Engineer: The target is a winged helix-turn-helix transcriptional regulator from Actinomycetes, with this sequence: MSPSLSAEDYTGLLEFRDSVRRFLHWSEQLALASGVTPAQHQLLLAIRGHASGPPTIGEVAGHLLLRHHSVVGLVDRAEHAGLLERRVDPGDGRVVRLQLTPTGLRRLEALAAAHLEEIEGPGPHLRPVRDALGGRAKLRG

The starting design is a 64-residue minibinder: GEEDEQRALVSLASFIDLAQEAIKELEEHSDDPDDQALAEELKAALDAKLASTYLDQRRKRRAQ

Predicted structure:
Amino acid sequence: MSPSLSAEDYTGLLEFRDSVRRFLHWSEQLALASGVTPAQHQLLLAIRGHASGPPTIGEVAGHLLLRHHSVVGLVDRAEHAGLLERRVDPGDGRVVRLQLTPTGLRRLEALAAAHLEEIEGPGPHLRPVRDALGGRAKLRG
Amino acid sequence: GEEDEQRALVSLASFIDLAQEAIKELEEHSDDPDDQALAEELKAALDAKLASTYLDQRRKRRAQ
């Protein structure tokens, strides 16, 4: 991104950003229809996807790009909603780890399934993003 | 191929969604100036990531 961008480059960047924003709006609405806020969706994904088993709040903070105190608040709200539980680490009583409840796991899996249908099917929300990123005819200038 | 492109796009969109939710959490649930500064930093990083993703893809197409 060193020297200058053409007018066509700025148009392409705008179209790509706009298509991503529309896709993310769809994903947000899907989460809400599935009974989780978008912030809760990110939290559940971070817990479920953590490679070495149930994570600590500090490990989740790294995954969520948040400071520790912000994750505490998010975890409190999600635990109150019945989506996760705090569990004391069996090897160290001072360490608290996060685990999805069966409800939290089911909601995360339903969201994953809906996203998979978008990826593997016609993809009316994801396809515009791919087209905006990779329009070969637009790059032949 | 097409499967690899879709997987990369889903991964990118998931990362951007993550960053946007972090920004919202920092702005909605904190008066701490350090959290507000982090939110602004993440906004700039998100914009940069979108631009670099687009321009890198364009560069790869020119190389072909």

Analyst: Every structure and binding outcome here is a computed prediction, with no measurement behind it.

Engineer: The first mutant has E to G at position 21, in the binder's first helix, where the glutamate rests against target P38 and Q42. Where does it stand relative to the starting design?

Analyst: Far ahead in predicted binding, so it becomes the current lead. G21 only grazes target P38 and A39, but other binder residues gain contacts: I16 meets target F23, D17 hydrogen-bonds to target S27, and Q20 to the backbone of target L24. Removing a long, charged side chain probably lets the helix settle more closely.

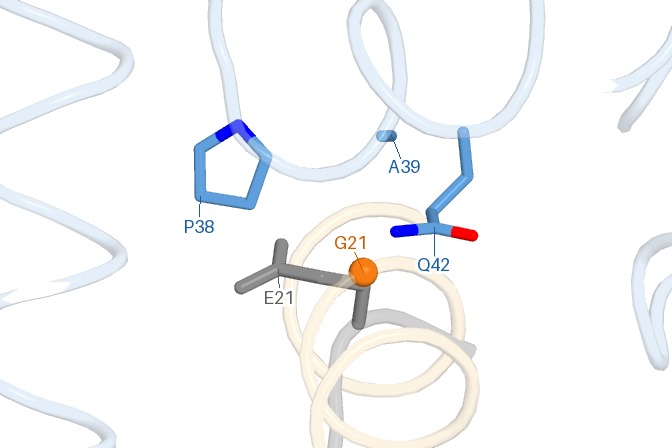
E to G at binder position 21 beside target P38, A39 and Q42, with the old residue gray, the new one orange and the target's residues blue. Here and below, any dashes link polar atoms that lie close in one sampled model; the description keeps to bonds found in a majority of the models.

Engineer: Take A to Y at position 22 with H to Y at position 29. The alanine touches target L65 and L66, and the histidine target R77. Describe the change in predicted affinity.

Analyst: It falls sharply. Y22 adds target Q42 and L64 to the alanine's contacts, and Y29 stays against target R77. Despite some gains elsewhere, binder I16 leaves target F23, L18 leaves target L64, and Q20 loses its backbone hydrogen bond. Extra bulk may displace the helix, though neither tyrosine can be blamed alone.

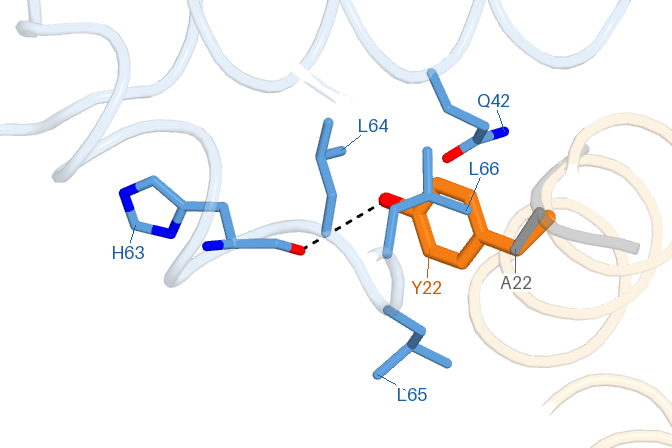
A to Y at binder position 22, with target Q42, H63, L64, L65 and L66.

Engineer: Binder Q20 lies against target L24 and hydrogen-bonds to its backbone. Does Q to V at position 20 weaken binding?

Analyst: Yes, predicted binding is weaker. Valine still touches target L24, but its side chain cannot form the hydrogen bond, which is the likely cost. Binder I16 also loses target F23, and binder T53 loses target L133.

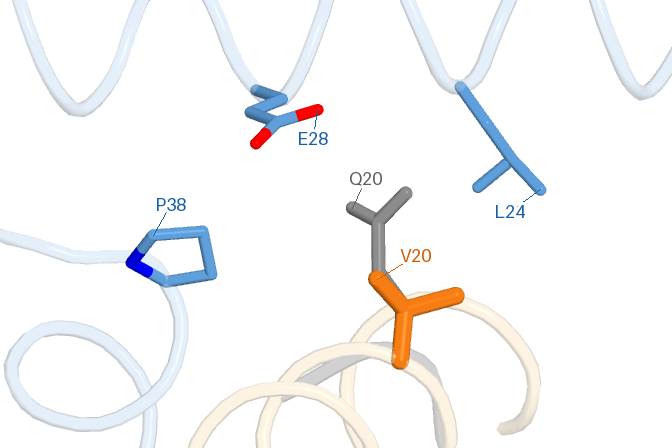
Q to V at binder position 20, with target L24, E28 and P38.

Engineer: Binder E25, further along the first helix, touches target A39, L66 and L74 and forms a salt bridge with target R77. How does E to V at position 25 affect the thermodynamic favourability of binding?

Analyst: It is predicted to go down steeply, and the mutant cannot be placed reliably on the target. Valine is short and uncharged, so it presumably supplies neither the reach nor the charge pairing of glutamate.

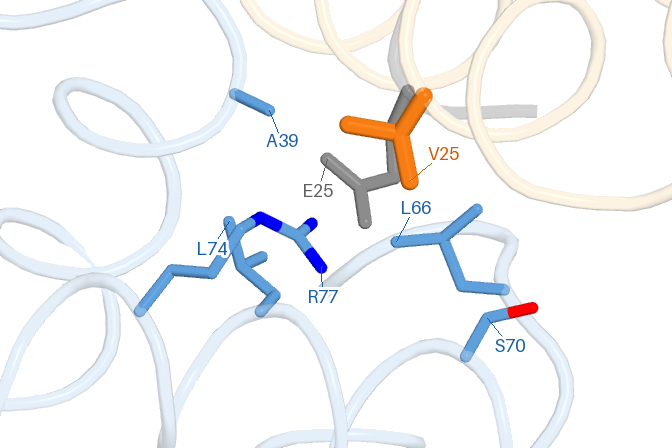
E to V at binder position 25, overlaid on the earlier design's pose, with target A39, L66, L74 and R77.

Engineer: Q to K at position 20 again replaces the glutamine bonded to the backbone of target L24. How does that compare with the current lead?

Analyst: It is far behind in the predictions, with no dependable bound arrangement to inspect. Lysine can donate hydrogen bonds, but it is longer and positively charged. Taken with valine, this suggests the site prefers a neutral donor of glutamine's length.

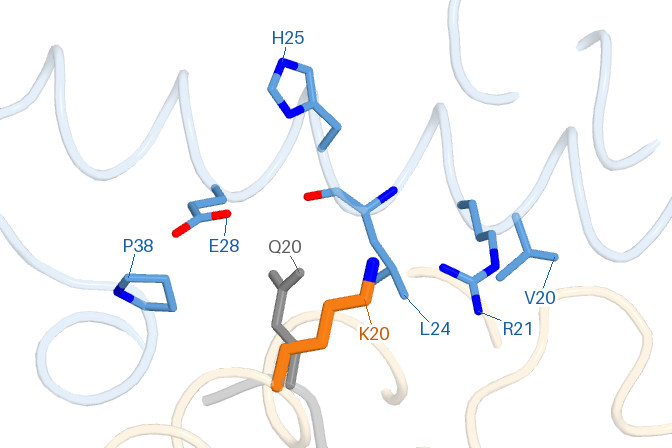
Q to K at binder position 20, overlaid on the earlier design's pose, with target R21, L24, H25 and E28.

Engineer: In the binder's second helix, T53 touches target L133. What happens to predicted affinity with T to G at position 53?

Analyst: It drops a long way, and the modelled complex is too uncertain to show new contacts. Glycine removes the side chain and makes the backbone more flexible, so it may cost both packing and helix stability here.

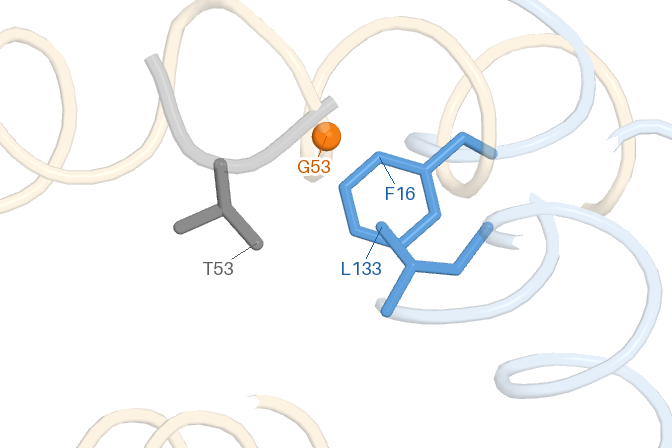
T to G at binder position 53, overlaid on the earlier design's pose, with target F16 and L133.

Engineer: Binder L9, early in the first helix, sits against target L126, V129 and R130. Does L to I at position 9 weaken binding?

Analyst: No, predicted binding looks unaffected. Isoleucine keeps those partners and adds target L133, while binder Q6 hydrogen-bonds to the backbone of target I119. This largely greasy patch seems to accept either shape. The current lead keeps leucine.

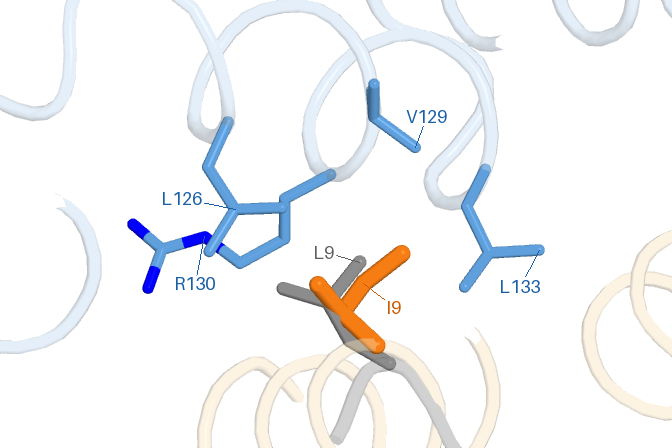
L to I at binder position 9, with target L126, V129, R130 and L133.

Engineer: Binder D35, early in the second helix, has a salt bridge with target R67 and a hydrogen bond to target H69. How does D to E at position 35 affect the favourability of binding?

Analyst: It is essentially unaffected in the predictions, so aspartate stays. Glutamate keeps the salt bridge, leans on target H69 and hydrogen-bonds to target S70. With the negative charge preserved, the extra length appears easy to accommodate.

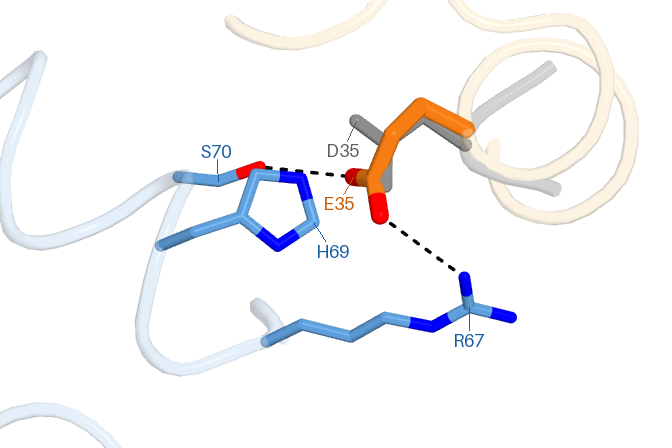
D to E at binder position 35, with target R67, H69 and S70.

Engineer: L to M at position 50 changes a second-helix residue that contacts target F16 and V20. Where does this mutant stand?

Analyst: Level with the current lead in predicted binding, and it is not carried forward. Methionine keeps target V20 and exchanges target F16 for R17, plausibly an even trade for a flexible hydrophobic side chain.

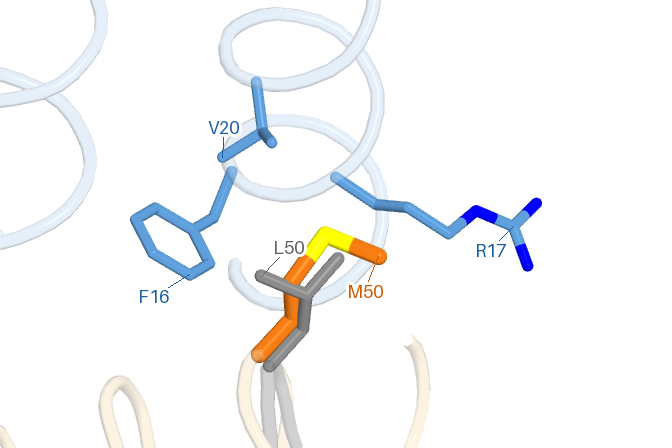
L to M at binder position 50, with target F16, R17 and V20.

Engineer: E to D at position 25 shortens the acid that pairs with target R77 and touches target A39, L66 and L74. How does predicted affinity change?

Analyst: It falls substantially. Aspartate retains the salt bridge but loses the packing, and binder L9, I16 and D17 lose their contacts with target L126, F23 and S27, respectively. Charge alone appears insufficient. Glutamate's length probably matters, which also fits the valine result.

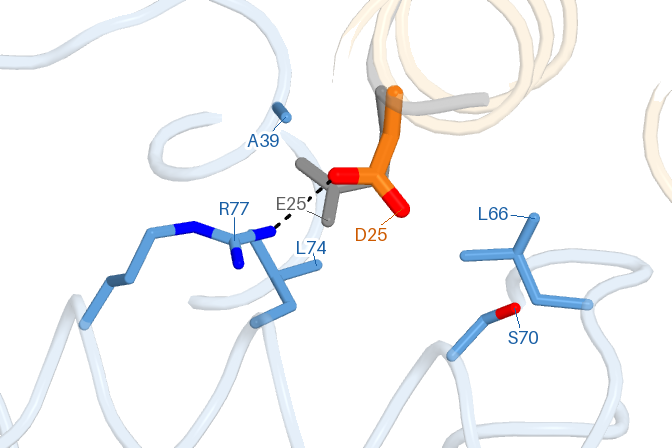
E to D at binder position 25, with target A39, L66, L74 and R77.

Engineer: Consider L to M at position 9 with D to P at position 35. The leucine touches target L126, V129 and R130, and the aspartate engages target R67 and H69. Does the pair weaken binding?

Analyst: Yes, by a large predicted margin, and no trustworthy binding geometry emerges. Proline removes the charge and can distort a helix, making it a plausible cause, but its effect cannot be separated from methionine's.

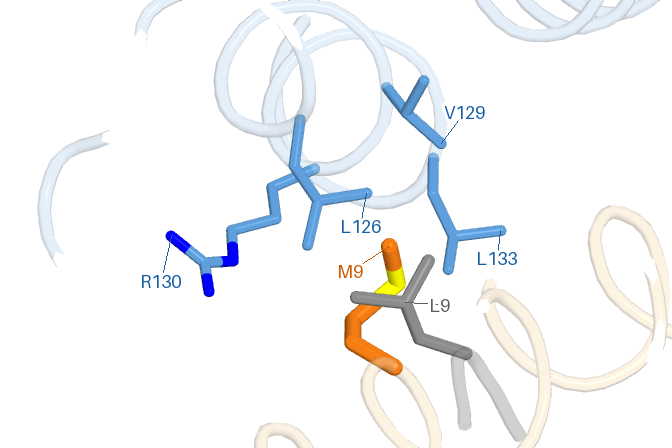
L to M at binder position 9, with target L126, V129, R130 and L133.

Engineer: Binder A13, in the first helix, only just reaches target L126. What does A to I at position 13 do to the favourability of binding?

Analyst: It is predicted to go up, and this mutant, with G21 and I13, becomes the current lead. Isoleucine nestles against target F23 and L126, while binder Q6 gains a hydrogen bond to the backbone of target I119. The larger side chain likely fills hydrophobic space that alanine leaves open.

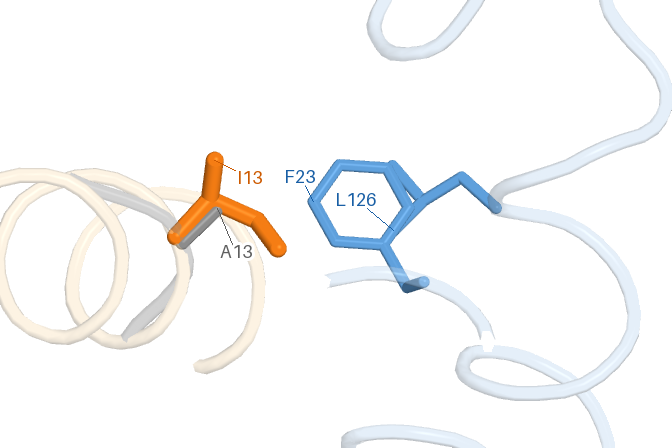
A to I at binder position 13, with target F23 and L126.

Engineer: Near the binder's amino terminus, E5 forms a salt bridge with target R136. Where does E to V at position 5 leave the design?

Analyst: Level with the current lead in predicted binding, so glutamate remains. Valine touches target L133 and G134, and binder R61 picks up target G135. The new packing may offset the lost bridge, or a bridge to that target loop may be worth little.

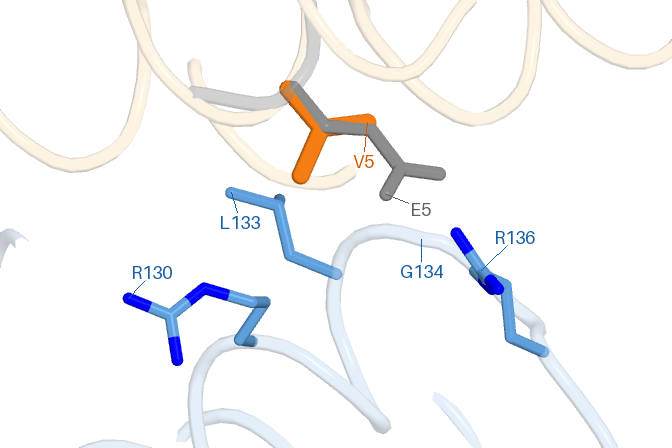
E to V at binder position 5, with target R130, L133, G134 and R136.

Engineer: Now take D to L at position 17 with L to I at position 50. In the current lead, D17 hydrogen-bonds to target S27, and L50 touches target F16, R17 and V20. Describe the change in predicted affinity.

Analyst: It rises, and both substitutions join the current lead. L17 brushes target F23, L24, S27, Q42 and H115, I50 keeps the same partners, and binder L9 loses target V129. These contacts do not clearly explain the gain. Removing a charge from partly hydrophobic surroundings could help, as could isoleucine's shape, but neither substitution is isolated.

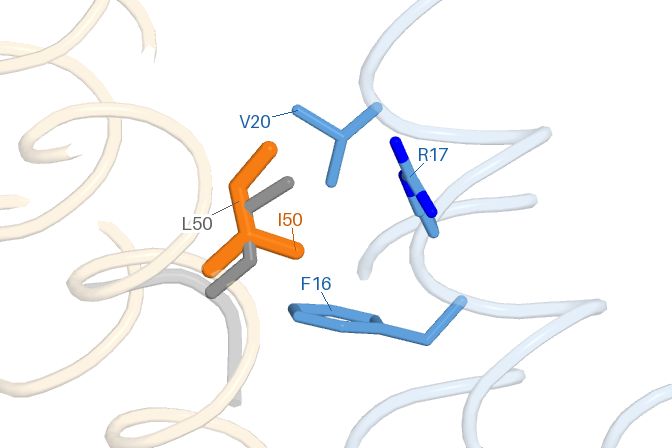
L to I at binder position 50, with target F16, R17 and V20.

Engineer: Another mutant combines A to W at position 8 with D to P at position 47. Binder A8 has no consistent target partner, while D47 forms a salt bridge with target R21. Does this weaken binding?

Analyst: Yes, it is predicted to. Tryptophan reaches target F16 and L133, but proline makes no lasting contact. Binder E5 also loses its salt bridge, and binder Q6 and R61 their hydrogen bonds to the target backbone. Proline may disturb the second helix, or tryptophan may crowd the interface; the pair does not show which.

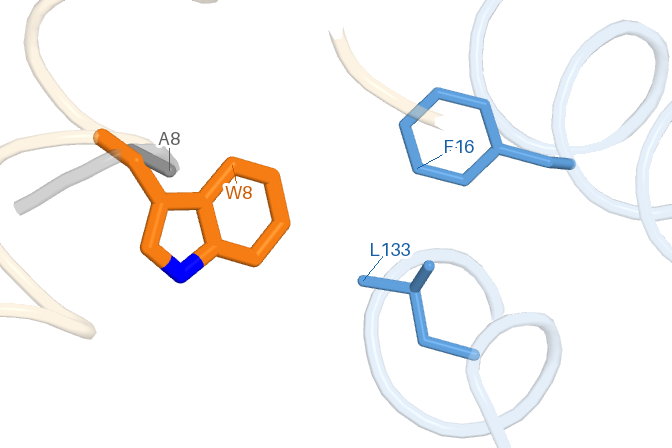
A to W at binder position 8, with target F16 and L133.

Engineer: Binder R61, late in the second helix, touches target G134 and hydrogen-bonds to the backbone of target L133. How does R to I at position 61 affect the favourability of binding?

Analyst: It is about unchanged in the predictions, and arginine stays. Isoleucine keeps target G134 without the hydrogen bond, and binder R58 loses its packing and salt bridge with target D9. These polar links seem to contribute little.

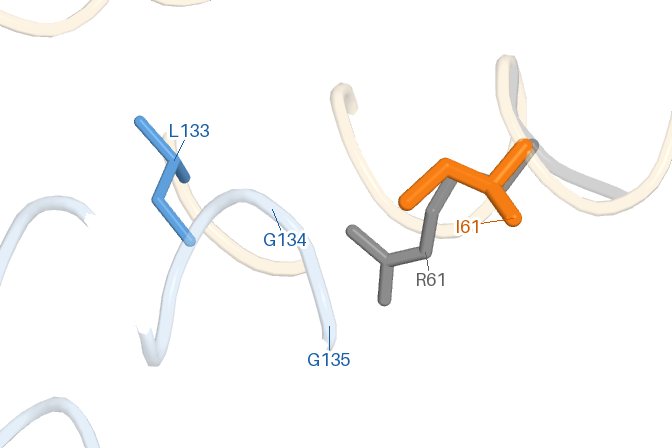
R to I at binder position 61, with target L133, G134 and G135.

Engineer: R to M at position 58 replaces the arginine that lies against target D9 and pairs with its charge. How does this compare with the current lead?

Analyst: They are level in predicted binding, so the current lead stands. Methionine still touches target D9, and binder L55 gains target L5. The salt bridge appears dispensable, perhaps because water competes for those charges.

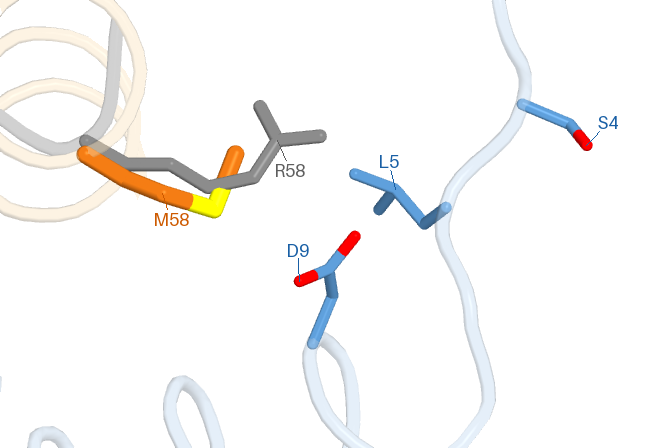
R to M at binder position 58, with target S4, L5 and D9.

Engineer: Back in the first helix, binder A19 makes glancing contact with target L65. What happens to predicted affinity with A to L at position 19?

Analyst: It holds steady, and alanine is retained. Leucine settles against target L65, but binder A22 and L42 lose that same partner, and binder L18 loses target Q42. The added bulk seems merely to redistribute the packing.

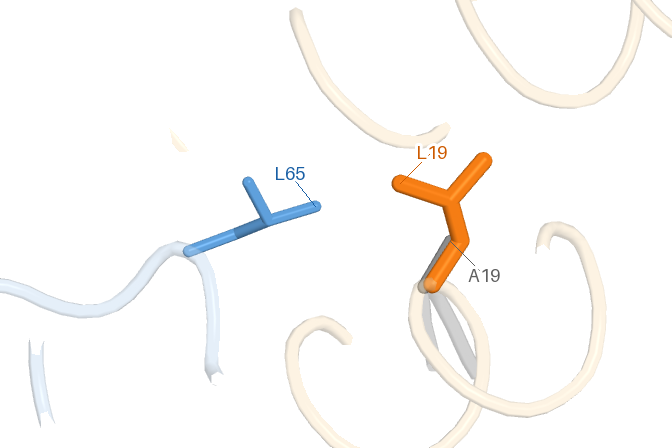
A to L at binder position 19, with target L65.

Engineer: R to H at position 58 again changes the arginine paired with target D9. Does it weaken binding?

Analyst: No, predicted binding looks much the same, and the substitution is not kept. Histidine touches target D9 and hydrogen-bonds to it, while binder L55 gains target L5. As with methionine, this suggests a tolerant position.

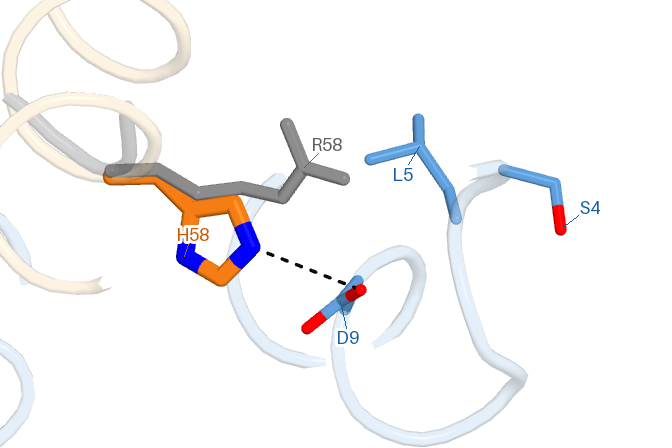
R to H at binder position 58, with target S4, L5 and D9.

Engineer: Which design comes out best overall?

Analyst: The one combining A to I at position 13, D to L at position 17, E to G at position 21 and L to I at position 50. It is predicted to bind far better than the start, with a confidently modelled interface. Its sequence is: GEEDEQRALVSLISFILLAQGAIKELEEHSDDPDDQALAEELKAALDAKIASTYLDQRRKRRAQ

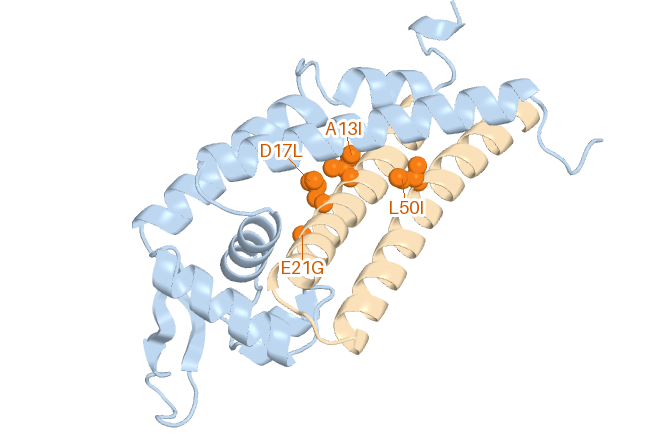
The whole final complex, with the target pale blue, the binder pale orange and the side chains that differ from the start as orange spheres.

Engineer: What does this target want from a binder?

Analyst: The predictions favour a closely fitting first helix, with glycine rather than glutamate at position 21, facing target P38 and A39, and isoleucine at 13 against target F23 and L126. They favour glutamine at 20 for the backbone of target L24, and glutamate at 25, long enough to touch target L66 and L74 while pairing with target R77.

Around those, the favoured designs have leucine or isoleucine at binder position 9, an acid at 35 for target R67, and threonine at 53. Leucine at 17 and isoleucine at 50, the latter against target F16 and V20, are supported as a pair. Binder positions 5, 19, 58 and 61 tolerate the substitutions tried.

The predictions argue against shortening binder position 25, putting valine or lysine at 20, or putting glycine at 53. They also disfavour the paired tyrosines at 22 and 29, and both combinations that place a proline in the second helix.